The target is the FlgN protein of Ligilactobacillus: MNEAEFQRNLTRFKAVLKREKRYLIKNDGEKVTETVSQKEKFIPIFENYDGPVSDKTKAMIDEIQELQSVNLMLTNQAIAFQKTLMDAIQANLKQPSGTYSKYKQMPKESSVSLVDQQA

The starting antibody Fv, with each chain numbered sequentially, is: VH: QITLKESGPTLVKPTQTLTLTCTFSGFSQGWFRPIVSWIRQPPGKALEWLASIRLFDRKAYNPSLKSRLTVTKDTSKNQVVLTMTNMDPVDTATYYCARVVNRANRYWGQGTLVTVSS VL: DIQMTQSPSSLSTSVGDRVTITCRASQDISNYLAWYQQKPGKAPKLLIYDATSLQSGVASRFSGSGSGTDFTFTISSLQPEDVATYFCQQTYSYPLTFGQGTKLEIK

Modelled complex:
């Protein structure tokens, strides 16, 4: 794989992270979970690249790191929101108000939590 | 040129902690870096895999040694560090770091012999 | 843990001879097997990955075959510089494990 092909794969991976960000903002846990399998497809590509890394490629890698940090923050906020909602549901069960449906569970950390154990 | 080199003490006393550093060529930035394995070889014996550190800071350890091993990265210095606690004379071996490509150890350091004795 | 049984443990043969070394896994490892060459006082050198794929820069006299549990490493015509110890390694699952090695000598 040459550097141009590697850069195209970095762009595609970044697109998956941007979709993940949108789903996290919308609190769509099912769609966030779907992005995990999409990310796994890139892991072998990144692991096996041993070619040159230009300044442009370094900048693309840094953008991905920043976006992963944002998505981690949004994931933690969604987990905290779920806890707050569950606490509010428990409090509202003491009063004559509507009954809540089953709350959709947010997935774990989206980047590498489903790591392949192959060498 | 992709190169790796092990550095650290060559003589360690029993019960001491061994710290070895693998210095490699190439780019290492956060989640993106060479996948590094640590392997040892007692004199005249088979190779034994110790640990790997992969993308996104994922780590794997030989379960027979897991309580004694720690592998970390130093992103500012193109380095991977292996720490092994409670050294014993049976741990005397040449220690290698290697870069993994296609699931195999494609690039190897020269190795460093670590002797554990009183 | 996956055990790798390598045979023979040592082999002495002549320049130009065909050399065959076998490696058996204790369970199915698909094609996830590597072969290494190690000369005295040197680090191992990767020759073959994924059971049959020749690493770039490795001479064409080296080859690998097999899948599942039984694997074969072949030197089609032994050269003087091929005197070394040869190891297989399964790359299928953690913990990664190596064969005990085959010491190859020239008569």

All structures and binding changes described here are computational predictions rather than measurements.

The first variant combines heavy-chain R58→W with light-chain Y94→F and is predicted to bind far worse than the starting design, which remains the reference, or best design so far. R58 lies against target V115, and Y94 against target Q117, Q118 and A119. The mutations remove a charge and a hydroxyl, but the variant cannot be placed reliably on the target, so the cause is unclear.

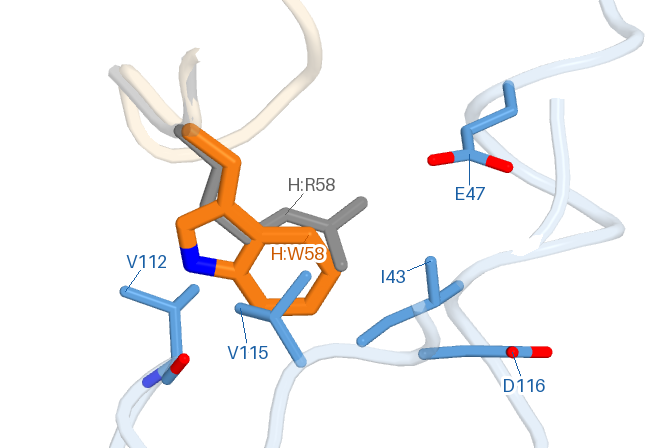
Heavy-chain R58→W is overlaid on the reference pose near target V115 and D116, with the old side chain gray, the new one orange and the target blue. Dashes in these pictures mark polar contacts in a single prediction; a bond that most other predictions lack is treated as absent in the text.

With heavy-chain I35→R and N102→Y, predicted affinity falls sharply. In the reference, I35 touches target E47 and the backbone of N102 hydrogen-bonds to target N48. Both replacements are larger and may crowd these adjacent residues, although no dependable pose is available to show it.

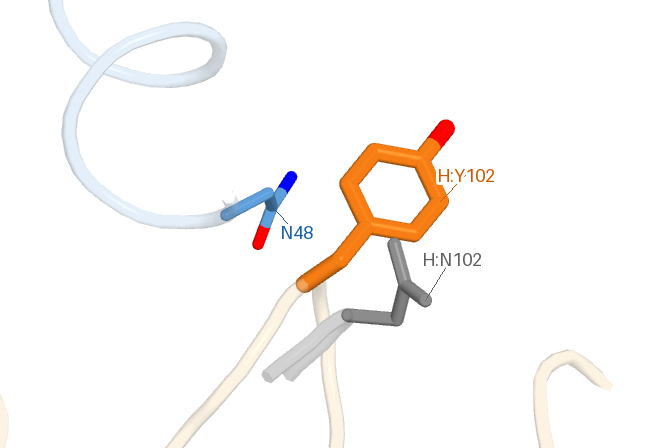
Heavy-chain N102→Y is overlaid on the reference pose beside target N48.

Heavy-chain Q29→Y and N102→H are together predicted to strengthen binding, and both are carried forward. In CDR-H1, Y29 keeps the glutamine's contact with target I61 and hydrogen bond to D62, while also resting against target K58 and D62. In CDR-H3, H102 retains the backbone bond to target N48 and adds packing there. Each ring seems to add surface without sacrificing a polar bond, though neither can be credited alone.

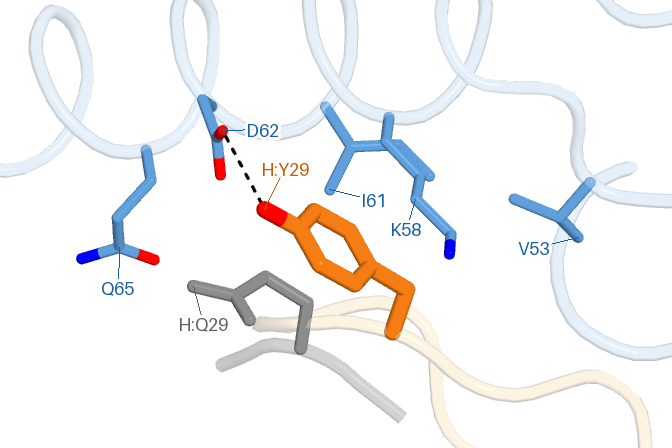
Heavy-chain Q29→Y is shown with target K58, I61 and D62.

Heavy-chain F27→K is predicted to be severely damaging. The phenylalanine sits against target D50, which might seem a good partner for lysine, yet the variant yields no credible complex. The ring may matter for packing or for the shape of CDR-H1.

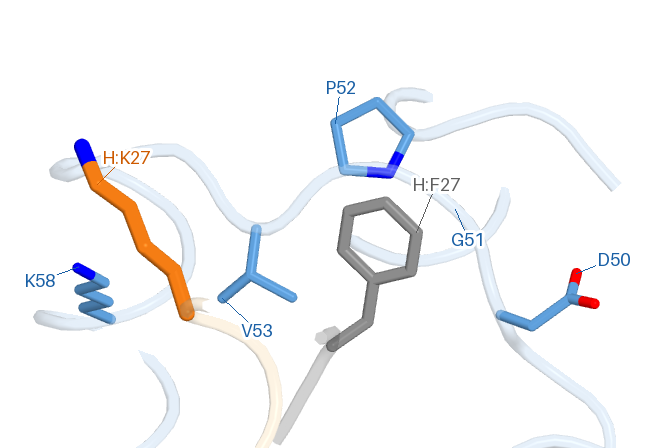
Heavy-chain F27→K is overlaid on the reference pose near target D50, V53 and K58.

With heavy-chain R103→K, predicted affinity rises, and the mutation joins the reference. The arginine hydrogen-bonds to target Q118 and the backbone of A119. Lysine gives up the first bond, keeps the second and packs against A119, suggesting that a slimmer cation fits better at the end of the target chain.

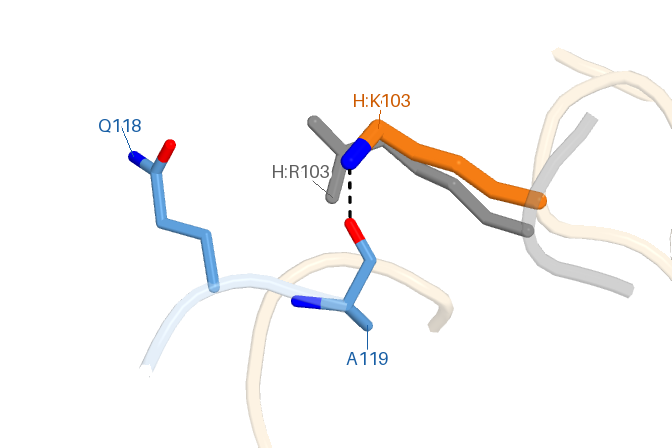
Heavy-chain R103→K appears beside target Q118 and A119.

A variant carrying heavy-chain Y29→H, F32→I and I35→K is predicted to bind much worse. H29 still hydrogen-bonds to target D62 but no longer packs against it, and I32 loses the phenylalanine's contacts with target F6 and Y49. K35 touches target E47 without forming a salt bridge. Lost aromatic packing is a plausible cause, although the mutations are not separated.

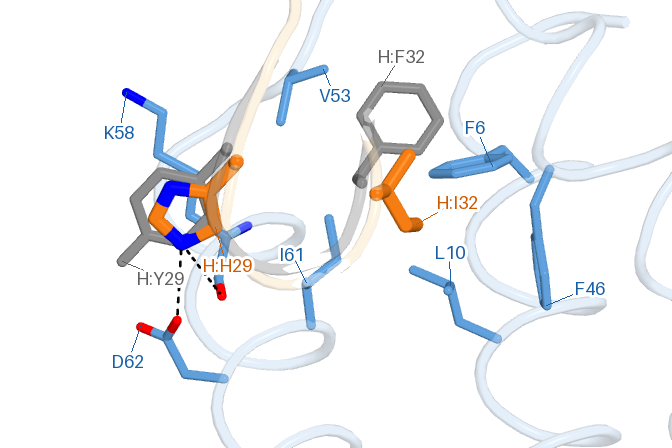
Heavy-chain F32→I and Y29→H are shown with target F6, F46, I61 and D62.

Heavy-chain I35→S is predicted to be helpful and is retained. Isoleucine offers target E47 only a nonpolar surface, whereas serine keeps the contact and adds a hydrogen bond. A small hydroxyl probably suits the carboxylate better. Nearby, heavy-chain F56 gains contacts with target F13 and F46.

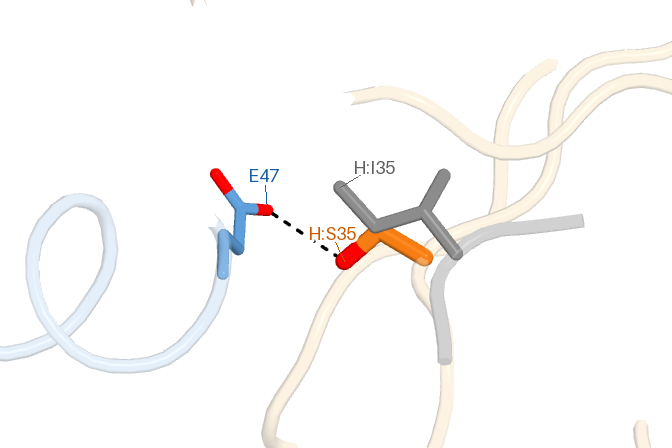
Heavy-chain I35→S appears next to target E47.

Light-chain Y94→R is predicted to be harmless but brings no gain, so the reference stands. In this background neither side chain holds a lasting contact with the target, which may explain why this CDR-L3 position accepts the change.

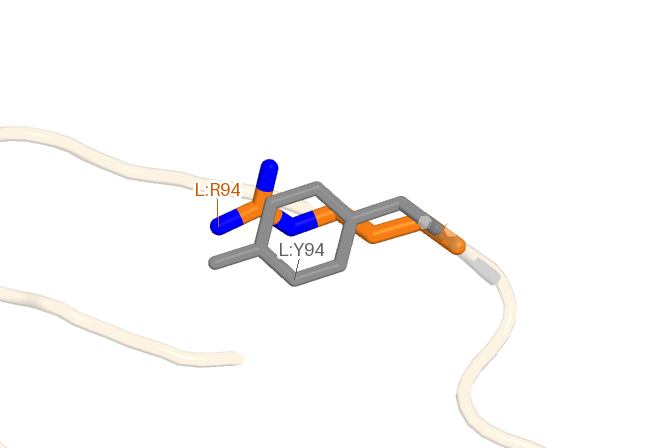
Light-chain Y94→R is shown with no target residue close enough to draw.

Combining light-chain Y94→R with heavy-chain N105→S and Y107→G is predicted to be advantageous, and all three enter the reference. R94 only grazes target Q118, position 105 has no stable contact before or after, and G107 loses the tyrosine's hydrogen bond to target D50. Heavy-chain F56 newly reaches target Q68, but the contacts do not clearly explain the gain. Since Y94→R alone changes little, the CDR-H3 mutations probably contribute.

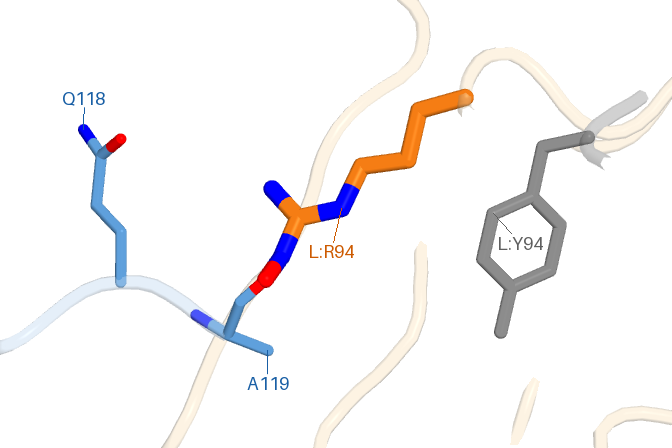
Light-chain Y94→R is shown near target Q118 and A119.

Heavy-chain F27→V, Y29→W and R58→K are predicted to weaken binding greatly. Valine loses the phenylalanine's contacts with target V53 and K58, and tryptophan loses the hydrogen bond to target D62. In CDR-H2, R58 by now forms salt bridges with target E40 and D116, which the lysine scarcely reaches. Heavy-chain W31 also loses its hold on target L10 and I61, so the harm may have several sources.

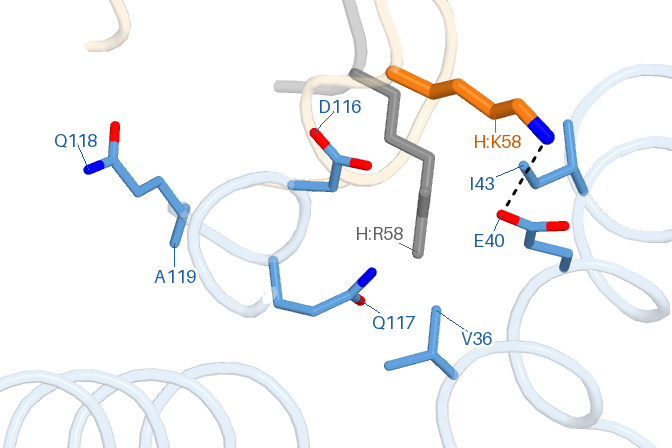
Heavy-chain R58→K appears with target E40, I43 and D116.

After heavy-chain R99→F, predicted affinity drops steeply. This CDR-H3 arginine forms a salt bridge with target D50 and a hydrogen bond to the backbone of target E47. Phenylalanine can supply neither and finds no lasting contact, implying that this acidic patch needs a charged hydrogen-bond donor.

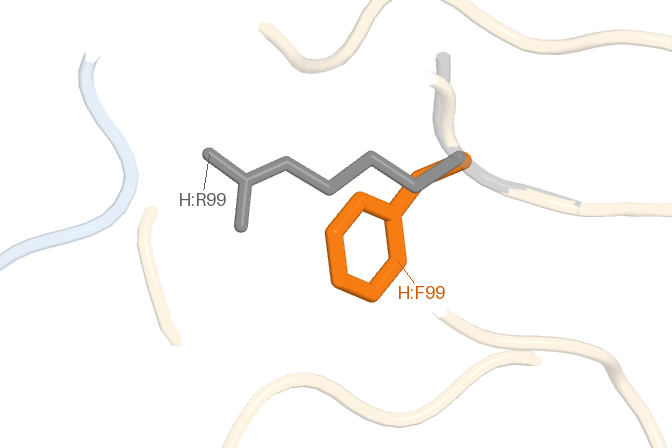
Heavy-chain R99→F is shown with the old binder overlaid on the new pose and no target residue close enough to draw.

Heavy-chain G30→Q is predicted to be very harmful. Neither residue steadily touches the target, but the neighbouring F27, Y29 and W31 lose packing against target V53, D62 and L10, respectively. Glycine may permit a loop conformation that positions all three rings.

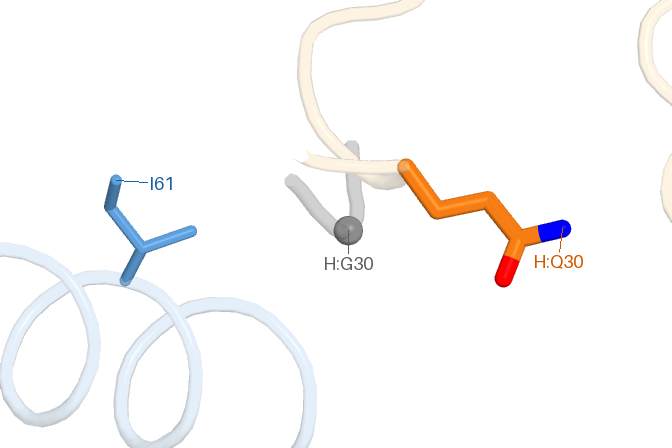
Heavy-chain G30→Q is shown near target I61.

The heavy-chain W31→Y variant is predicted to bind far worse. Tryptophan nestles among target L10, F46, I61, I64 and Q65 and hydrogen-bonds to the backbone of I61. No reliable pose emerges with tyrosine, whose smaller ring presumably cannot both fill this largely hydrophobic site and make the same bond.

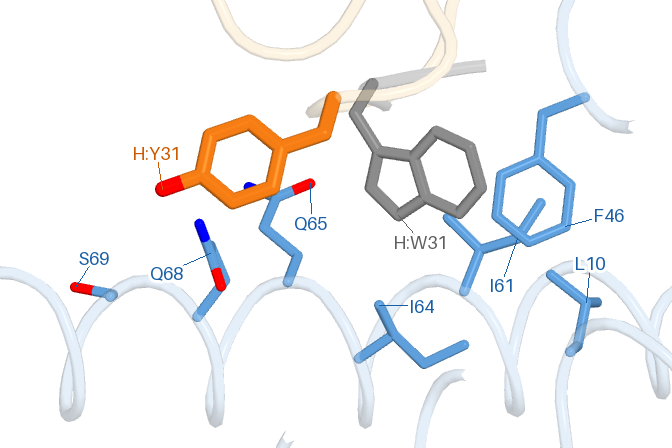
Heavy-chain W31→Y appears among target L10, F46, I61, I64 and Q65.

Heavy-chain K59→N is predicted to be tolerated, with binding essentially unchanged, and is not adopted. Neither side chain engages the target consistently, so the charge at this CDR-H2 position seems dispensable.

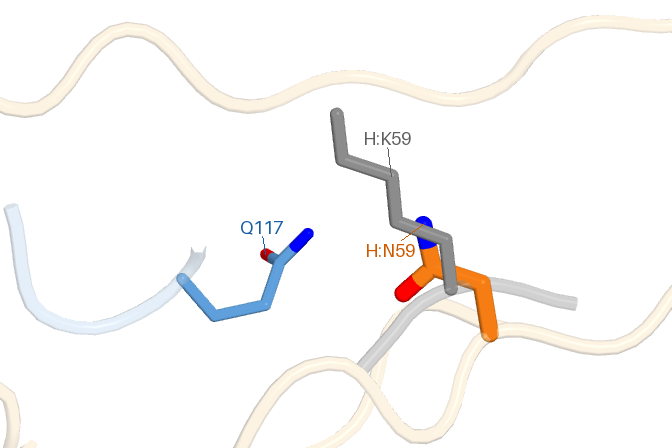
Heavy-chain K59→N is shown near target Q117.

Together, heavy-chain S35→F and F56→Y lower predicted affinity substantially. F35 still touches target E47 but cannot hydrogen-bond to it. Y56 gains a hydrogen bond to target Q68 and contacts with V112 and L114, while losing target F13. The losses apparently outweigh the gains, though either mutation could be responsible.

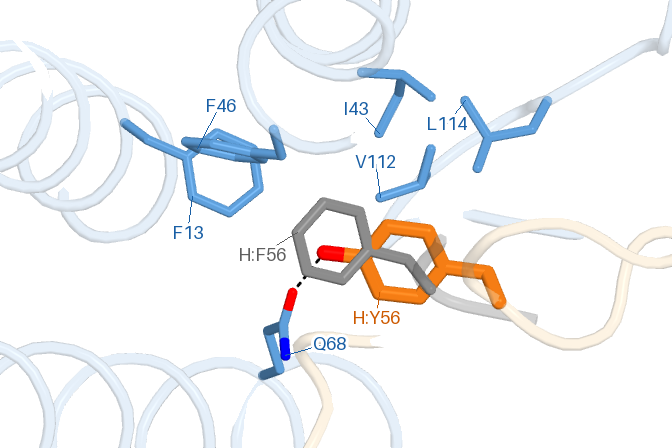
Heavy-chain F56→Y appears with target F13, I43, Q68, V112 and L114.

Heavy-chain W31→H with F32→L is predicted to be highly damaging. In the reference, W31 occupies the site around target L10, F46 and I64, while F32 meets target F6, Y49, V53 and I61. The variant has no trustworthy pose, but both replacements are smaller and probably cover this hydrophobic surface poorly.

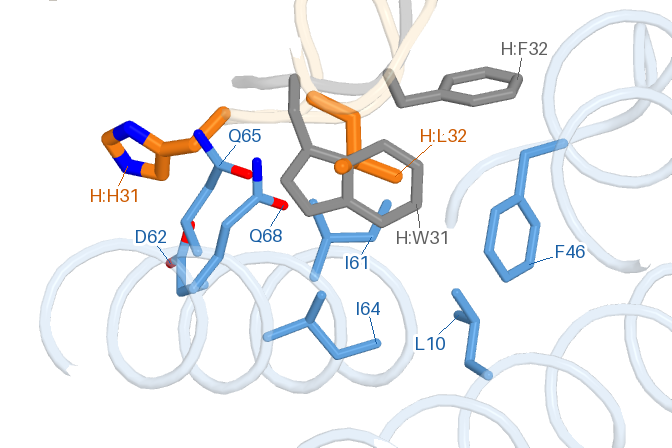
Heavy-chain W31→H and F32→L are shown with target L10, F46, I61 and I64.

Heavy-chain S35→H is predicted to weaken binding, leaving the reference unchanged. Histidine rests against target E47 without the serine's hydrogen bond, and heavy-chain H102 loses its bond to target N48. Polarity alone thus seems insufficient at position 35, where small size probably matters too.

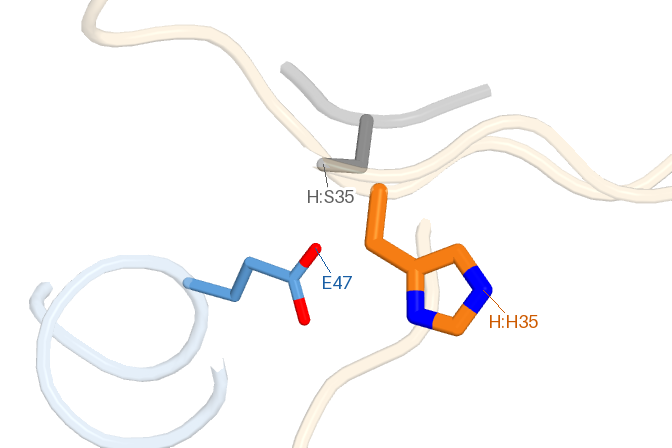
Heavy-chain S35→H appears next to target E47.

The best design carries heavy-chain Q29→Y, I35→S, N102→H, R103→K, N105→S and Y107→G with light-chain Y94→R. Its interface is modelled with confidence, and it is predicted to bind far better than the starting design.

Its sequence is: VH: QITLKESGPTLVKPTQTLTLTCTFSGFSYGWFRPSVSWIRQPPGKALEWLASIRLFDRKAYNPSLKSRLTVTKDTSKNQVVLTMTNMDPVDTATYYCARVVHKASRGWGQGTLVTVSS VL: DIQMTQSPSSLSTSVGDRVTITCRASQDISNYLAWYQQKPGKAPKLLIYDATSLQSGVASRFSGSGSGTDFTFTISSLQPEDVATYFCQQTYSRPLTFGQGTKLEIK

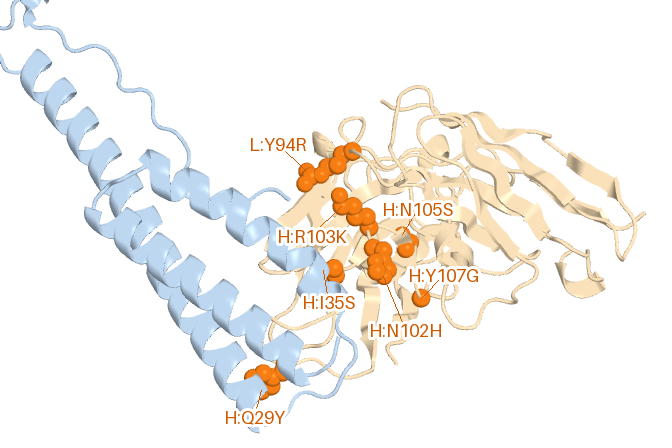
The final complex is shown with the target pale blue, the binder pale orange and the side chains that differ from the start as orange spheres.

The predictions favor a binder that covers the hydrophobic surface around target I61 with an aromatic CDR-H1. Heavy-chain F27, W31 and F32 supply the packing, Y29 adds a hydrogen bond to target D62, and G30 probably preserves the loop's shape. The target's acidic residues call for polar partners on the heavy chain: serine at 35 and arginine at 54 for target E47, arginines at 99 and 106 for target D50, and arginine at 58 for target E40 and D116. Heavy-chain H102 pairs with target N48, and lysine is preferred to arginine at heavy-chain position 103. The predictions argue against shrinking the CDR-H1 aromatics, adding bulk at heavy-chain positions 30 or 35, and replacing the charge of heavy-chain R99 with a nonpolar ring.